# A nanobody against a DUF6265 domain protein

The starting design is a nanobody whose three binding loops, CDR1 to CDR3, all rest on the target, a DUF6265 domain-containing protein from Sphingosinithalassobacter. CDR3 lies across the target's strands, CDR1 meets its acidic loops, and CDR2 leans on a patch of tyrosine and methionine. All structures and binding effects here are computed rather than measured, and may be mistaken.

Target: MLRTMLLPIAALALAANQSAAPTIADVAFMAGEWGATDADGWTIEHWSQPAGGTMMGYAMSGDDSVTFREFLRIAPDAEGTLALVVTGVDLTPVAFTLTETAPNRVTFEAPEHDYPQKISYMRDGDVMVATISMADGSNPSTWEYRRR

Starting nanobody: EVQLLESGGGLVQPGGSLRLSCAASGRTSRIFSLGWFRQAPGKGREFVATILWNPDYTYYGDSVKGRFTISRDNSKNTAYLQMNSLRAEDTAVYYCAASYSPRQSGTSEDGYDYWGQGTQVTVSS

Predicted complex (target, then binder):
């Protein structure tokens, strides 16, 4: 019984992907300040509330001082598709285009980027998991954040 | 901060092999990737190879694919560049670079935060 339901689920997922273009509301679950701490230091990722179809953010990590920082935004690209834009220390942006969304989950992709080619976020209450990988999902690296 | 120390450079004949090392010390626990770049006389820096710390993934510049292999030893915080089938065009100063940036670890030197002082590789007959 449980194994025989795969085909209907796949068909429904495909139909849902075709119904309407995602908006900033579909990624608003990411809003907040998110943190992880271990023996070697801390990581923070912040996302603003949506405003004007846009969410602004940043990521930082370090210990006594900051070792890494990035500016982030989610906004429509030239084709009107939401994109996650990452701007590091060199100020040259890398854009990851939204390819999939679901309740409390979003995937952005840049298949021509060296690594990563895919970035996903999934939220469960006060936990948000960010995963980066190749486009086919191989070579993943994952951060488990807690809401702060 | 992290300090990077390259070693293993030298003079080698065409077709020969050489192994470079990059030892990282200091604030190594948050390194996302180590990479090798090279700069030939009169040229800009060229990407050679990168190894990610987590995940364990490597990628190479087109000019060295199939000839060079990057690897690491996590217990020593060291990355290695095995260079085989060396050509005169491989003559350059080779620089090790470290990145803390998971989303911008790539082929651009601008994605790397810390740099070693370089080691000379000379391929001549």
């Amino acid at each position: 019984m449980l194994r025989t339901m795969l085909l209907p689920i796949a068909a429904l997922a495909l139909a849902a992907n075709q119904s309407a273009a995602p908006t900033i509301a579909d990624v608003a679950f990411m809003a907040g300040e998110w943190g992880a701490t271990d023996a070697d230091g801390w990581t923070i990722e912040h996302w603003s509330q949506p405003a004007g179809g846009t969410m602004m953010g940043y990521a930082m990590s370090g210990d006594d001082s900051v070792t890494f920082r990035e500016f982030l935004r989610i906004a429509p690209d030239a084709e009107g598709t939401l994109a996650l834009v990452v701007t590091g220390v060199d100020l040259t942006p890398v854009a990851f285009t939204l390819t999939e969304t679901a309740p409390n989950r979003v995937t952005f992709e840049a298949p021509e980027h060296d690594y990563p080619q895919k970035i996903s976020y999934m939220r469960d209450g006060d936990v948000m998991v960010a995963t980066i990988s190749m486009a086919d999902g191989s070579n993943p690296s994952t951060w488990e954040y807690r809401r702060r | 901060e992290v300090q990077l120390l390259e070693s293993g450079g030298g003079l080698v004949q065409p077709g020969g092999s050489l192994r470079l090392s990059c030892a990282a010390s200091g604030r190594t626990s948050r390194i996302f990737s180590l990479g090798w770049f090279r700069q030939a006389p009169g040229k800009g820096r060229e990407f050679v190879a990168t190894i990610l710390w987590n995940p364990d993934y490597t990628y190479y510049g087109d000019s060295v694919k199939g000839r060079f292999t990057i690897s690491r030893d996590n217990s020593k915080n060291t990355a290695y560049l095995q260079m085989n089938s060396l050509r005169a065009e491989d003559t350059a100063v080779y620089y090790c670079a470290a990145s803390y940036s998971p989303r911008q670890s790539g082929t651009s030197e601008d994605g790397y935060d810390y740099w070693g002082q370089g080691t000379q590789v000379t391929v001549s007959s």

Numbering runs sequentially along each chain, following no antibody scheme. Changes are always in the nanobody, and the starting design is the first running best.

## CDR3 and its neighbours on the target's strands

Q: Tyr57 rests on target Met134 and Asn139, and Tyr100 on target Thr67 and Phe68. What do Tyr57Phe and Tyr100Asp do together?

A: Computed binding goes down sharply, and no reliable pose emerges. Losing a hydroxyl is mild, so the likelier cause is aspartate, which offers a charge where target Phe68 had a ring to lean on.

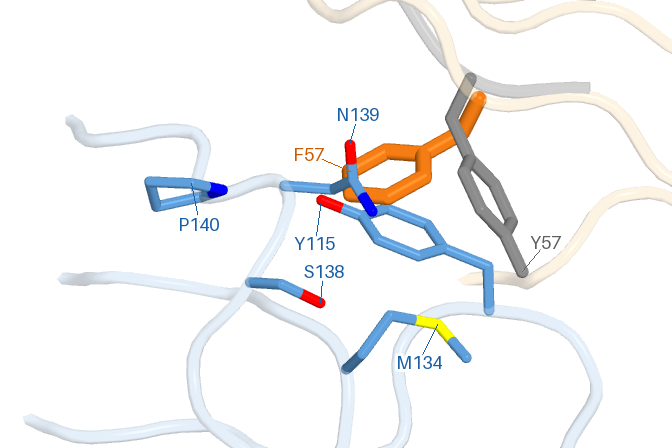
Tyr57Phe laid onto the starting pose near target Tyr115, Met134 and Asn139, with the old side chain gray, the new one orange and target residues blue. Dashes in these pictures mark polar contacts in a single prediction; the text goes by what most predictions agree on, which may be fewer bonds.

Q: Arg103 forms salt bridges with target Glu45 and Glu70, hydrogen-bonds to Tyr121 and lies against Val86 and Ile119. What if Arg103Asp is paired with Tyr100Arg, replacing the ring beside target Phe68?

A: This candidate comes out far behind in the prediction, with no trustworthy placement. Aspartate would plausibly repel the glutamates, though Arg100 may share the blame.

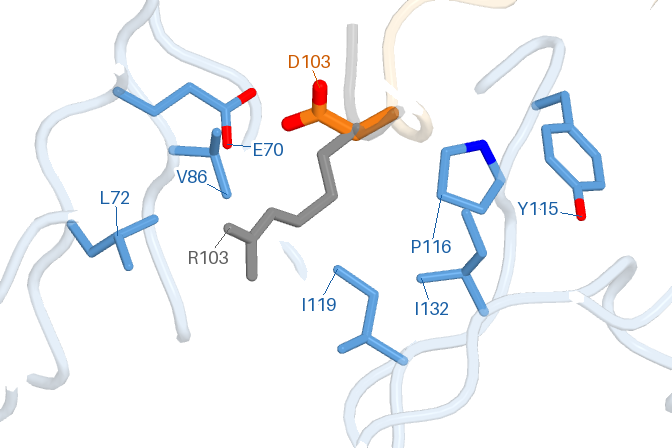
Arg103Asp laid onto the starting pose near target Glu70, Val86 and Ile119.

Q: Arg30 pairs with target Asp38 and hydrogen-bonds to Gly41 and Thr43. How does Arg30Gln fare alongside Arg103Ile, at the position bridging the target's glutamates?

A: Predicted binding is about unchanged. Gln30 hydrogen-bonds to target Gly62 and Thr67 instead. Ile103 nestles against target Val86, Phe96 and Pro116, and its backbone bonds to His113. These contacts may offset the lost salt bridges, suggesting the site also accepts a compact nonpolar group.

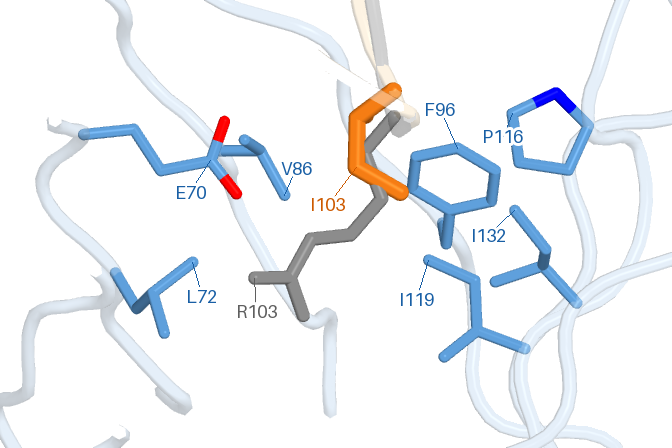
Arg103Ile among target Glu70, Val86, Phe96 and Pro116.

Q: Pro55 touches target Tyr115 and Asn139, while Pro102 touches target Phe68 and Trp143. What follows from Pro55Tyr with Pro102Leu?

A: The pair is expected to hurt badly, and the pose becomes uncertain. Both loops gain bulk and lose a backbone constraint, so either could be at fault.

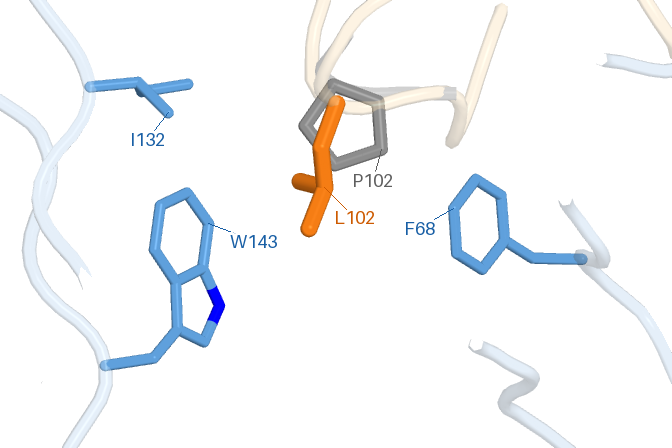
Pro102Leu beside target Phe68, Ile132 and Trp143.

Q: Tyr59 lies against target Asp114 and Tyr115. What about Tyr59Val, with Pro102Gln next to target Phe68 and Trp143?

A: The candidate is far inferior by the score and finds no dependable pose. Valine may be too short to replace the ring, or glutamine may suit this loop poorly.

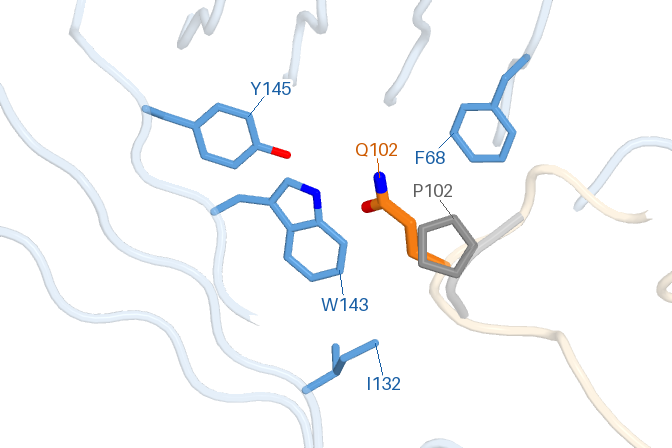
Pro102Gln beside target Phe68, Trp143 and Tyr145.

Q: Gln104 hydrogen-bonds to the target backbone at Val86, Gly88 and Thr92. What happens when Gln104His joins Tyr57Phe, beside target Met134 and Asn139?

A: Computed binding holds roughly level, so the starting design stays. His104 bonds to target Asp90 instead, while Phe57 keeps its partners and adds target Tyr115. That tolerance points to Tyr100Asp as the earlier problem.

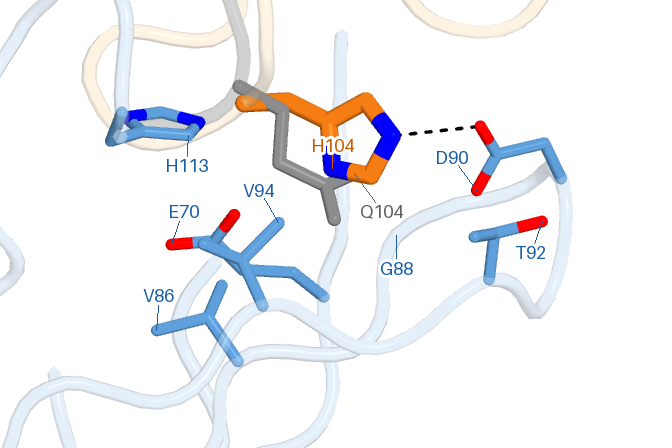
Gln104His near target Val86, Gly88, Asp90 and Thr92.

## The acidic loops at the rim

Q: Asn54 makes a backbone hydrogen bond to target Ser141, and Asp110 sits against target Asp90. Where do Asn54Asp and Asp110Gly lead?

A: Computed binding goes up, and both changes enter the running best. Asp54 keeps the backbone bond, while Gly110 only grazes target Asp90. Relief of repulsion between like charges is the likely reason, though neither change is tested alone.

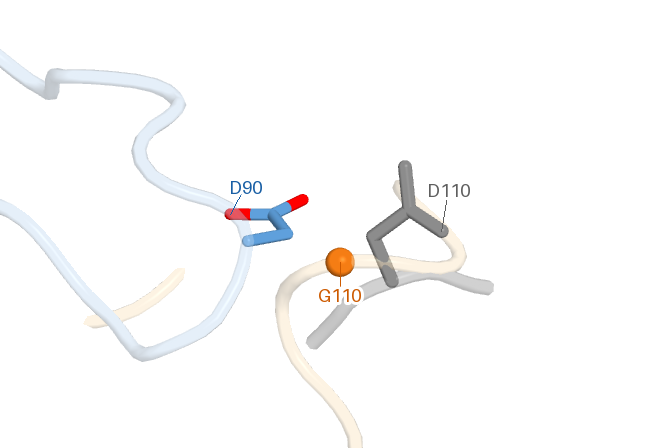
Asp110Gly beside target Asp90.

Q: Ser29 now hydrogen-bonds to the backbone of target Asp40, and Gly110 is just within reach of target Asp90. What do Ser29Thr and Gly110Met bring?

A: They are predicted to diminish binding. Thr29 touches target Asp40 without the bond, Met110 presses on target Asp90, and nanobody Ser101 loses a bond to target Glu70. A greasy side chain beside a carboxylate may be a poor trade for glycine.

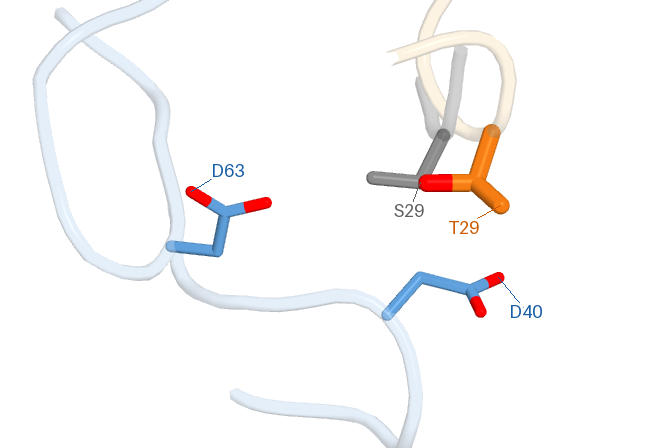
Ser29Thr near target Asp40 and Asp63.

Q: Nanobody Tyr114 only brushes target Thr67. How does Tyr114Asn do with Ser29Arg, which replaces the serine bonded to target Asp40?

A: The prediction scarcely moves, and neither change is kept. Arg29 rests on target Asp40 without a salt bridge, and Asn114 has no lasting partner. The Ser29 and Ser101 bonds vanish here too, so their loss alone probably does not explain the previous drop.

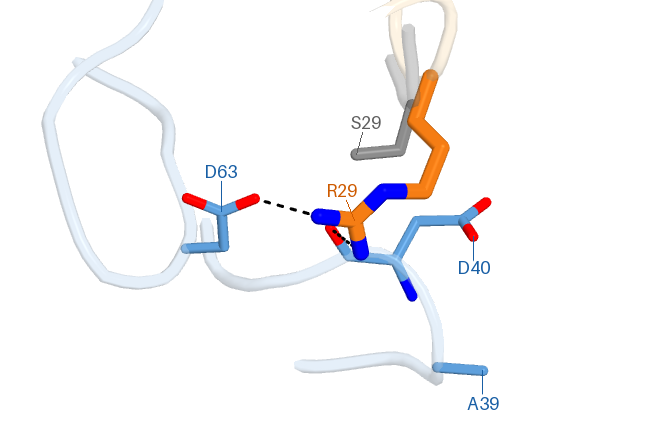
Ser29Arg near target Ala39, Asp40 and Asp63.

Q: Arg27 hydrogen-bonds to target Ser65, and Ser105 to target Asp114. What comes of Arg27Trp with Ser105Gly?

A: Predicted binding falls steeply, leaving no convincing pose. Tryptophan may fit poorly beside target Asp63 and Asp64, and glycine may loosen CDR3.

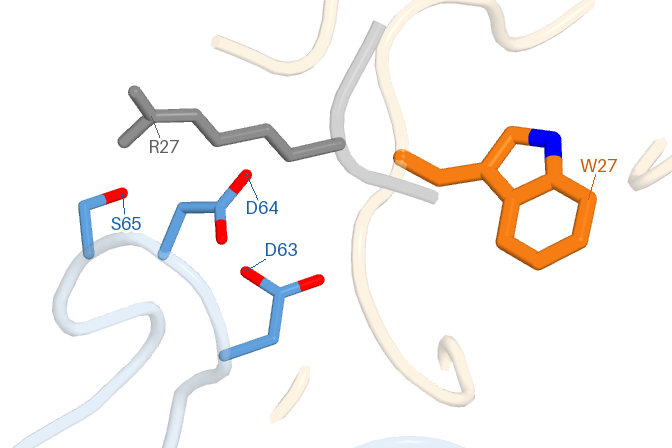
Arg27Trp near target Asp63, Asp64 and Ser65.

## Around target Val86 and Tyr115

Q: Arg103 still bridges target Glu45 and Glu70, while Gln104 now only skims target Glu70, Gly88, His113 and Tyr115. What do Arg103Trp and Gln104Asn do?

A: They put the candidate far behind in the prediction, without a settled pose. Tryptophan cannot form the salt bridges and may be too broad for a site that accepted isoleucine. Asn104 could also contribute.

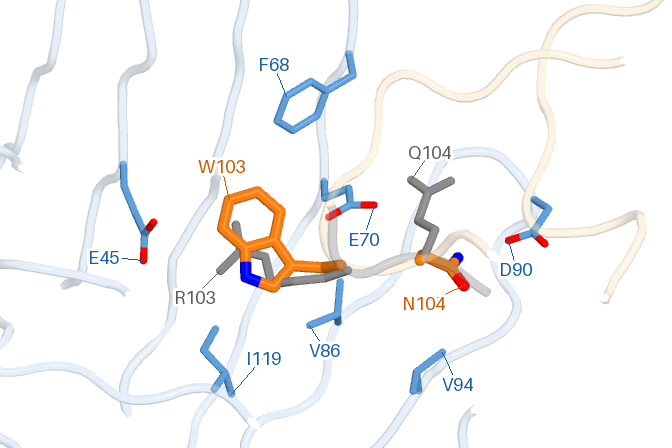
Arg103Trp and Gln104Asn among target Glu45, Phe68, Glu70 and Val86.

Q: Leu52 lies against target Tyr115, and nanobody Tyr114 grazes target Thr67. How do Leu52Asn and Tyr114Ala compare with the running best?

A: Computed binding goes down. Asn52 still meets target Tyr115, Ala114 makes no steady contact, and nanobody Arg30 loses its salt bridge to target Asp38. Since position 114 tolerated an earlier change, the polar amide against the ring seems the likelier cost.

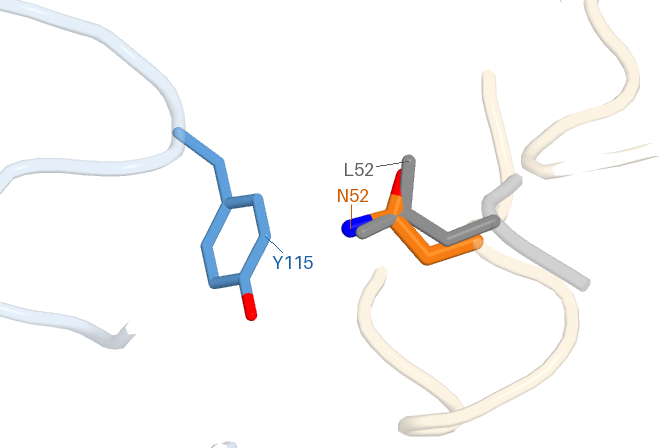
Leu52Asn beside target Tyr115.

Q: Suppose the leucine on target Tyr115 becomes valine, Leu52Val, and the glutamine skimming target Gly88 becomes methionine, Gln104Met. What then?

A: The candidate is superior by the score and becomes the running best. Val52 stays on target Tyr115, and Met104 spreads over target Val86, Thr87, Gly88 and Val94. The Gly110 backbone gains a bond to target Asp90, while nanobody Ser105 and Gly106 lose theirs to target Asp114. Covering the valines with a flexible nonpolar chain plausibly helps, though Val52 may share the credit.

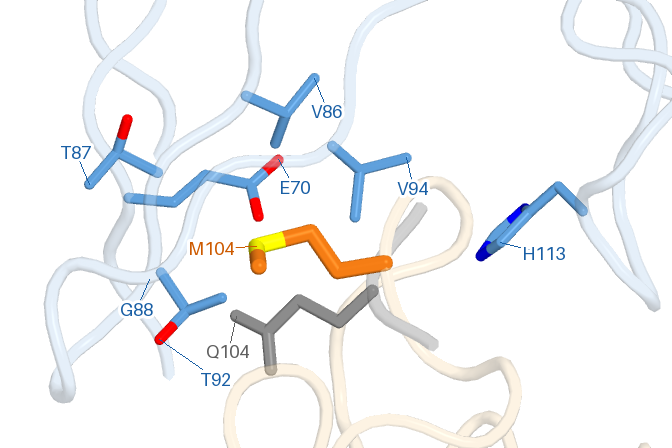
Gln104Met near target Val86, Thr87, Gly88 and Val94.

## CDR3 beside target Phe68

Q: Tyr100 rests on target Thr67 and Phe68, and Pro102 on target Trp143. What is the effect of Tyr100Leu with Pro102Arg?

A: Together they are predicted to boost binding, and both are carried forward. Leu100 keeps nonpolar contact with target Phe68, and Arg102 lies on target Trp143, perhaps attracted to its aromatic face. Nanobody Arg30 gains contacts with target Asp40 and Ser61, while Arg27 and Ser29 lose some of theirs. Proline is evidently replaceable here, but the contacts do not reveal which change matters more.

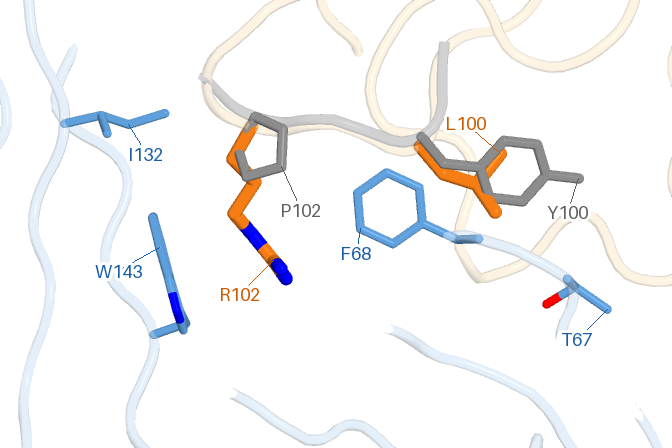
Pro102Arg and Tyr100Leu near target Thr67, Phe68 and Trp143.

Q: Ser99 has no steady target partner, and nanobody Asp113 touches target Phe68. What about Ser99Gly with Asp113Asn?

A: Computed binding is much the same, so the running best stands. Gly99 stays clear of the target, and Asn113 only brushes target Phe68 and Val89. Both positions appear peripheral.

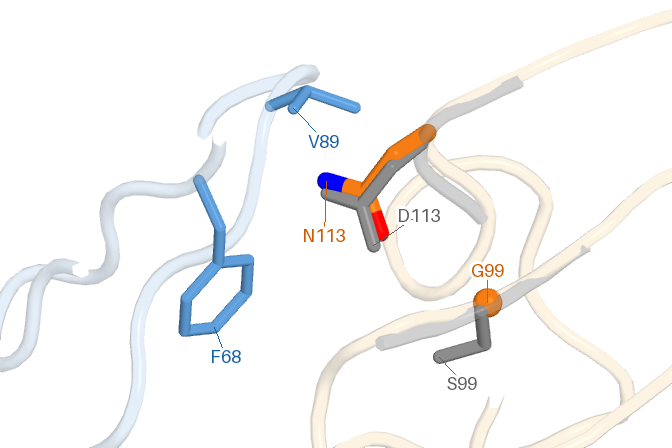
Asp113Asn and Ser99Gly, with target Phe68 and Val89.

## What the target wants

The best design overall carries Leu52Val, Asn54Asp, Tyr100Leu, Pro102Arg, Gln104Met and Asp110Gly. It comes out far ahead of the start in the prediction, with a confidently modelled interface.

Final nanobody: EVQLLESGGGLVQPGGSLRLSCAASGRTSRIFSLGWFRQAPGKGREFVATIVWDPDYTYYGDSVKGRFTISRDNSKNTAYLQMNSLRAEDTAVYYCAASLSRRMSGTSEGGYDYWGQGTQVTVSS

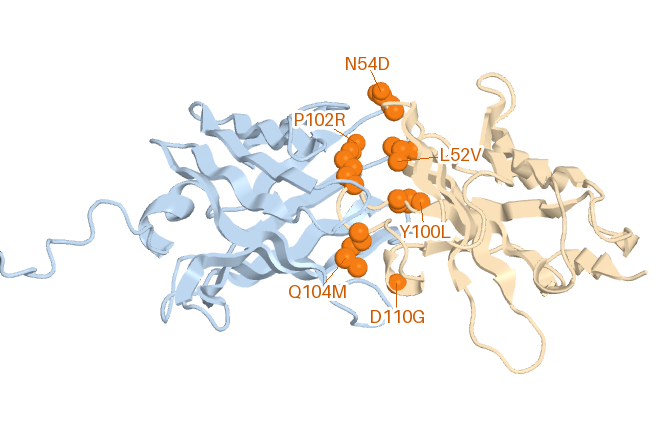
The whole final complex, with the target pale blue, the nanobody pale orange and the side chains that differ from the start as orange spheres.

The predictions favor an interface centred on CDR3, with leucine at 100 against target Phe68, arginine at 102 on target Trp143 and methionine at 104 over target Val86. Arg103 suits the mixed site of target Glu45, Glu70 and nearby nonpolar residues, though isoleucine is tolerated. Around target Tyr115, they favor nonpolar or aromatic side chains at 32, 52, 55 and 57. At the acidic rim, Arg27 and Arg30 pair with target Asp63 and Asp38, and glycine at 110 leaves room for target Asp90.

They disfavor charge at 100, aspartate or tryptophan at 103, asparagine at 52, and aspartate or methionine at 110. Tryptophan at 27, tyrosine at 55, valine at 59, and leucine or glutamine at 102 also appear only in candidates predicted to bind far more weakly. Because every change comes with a partner, each of these preferences remains an inference.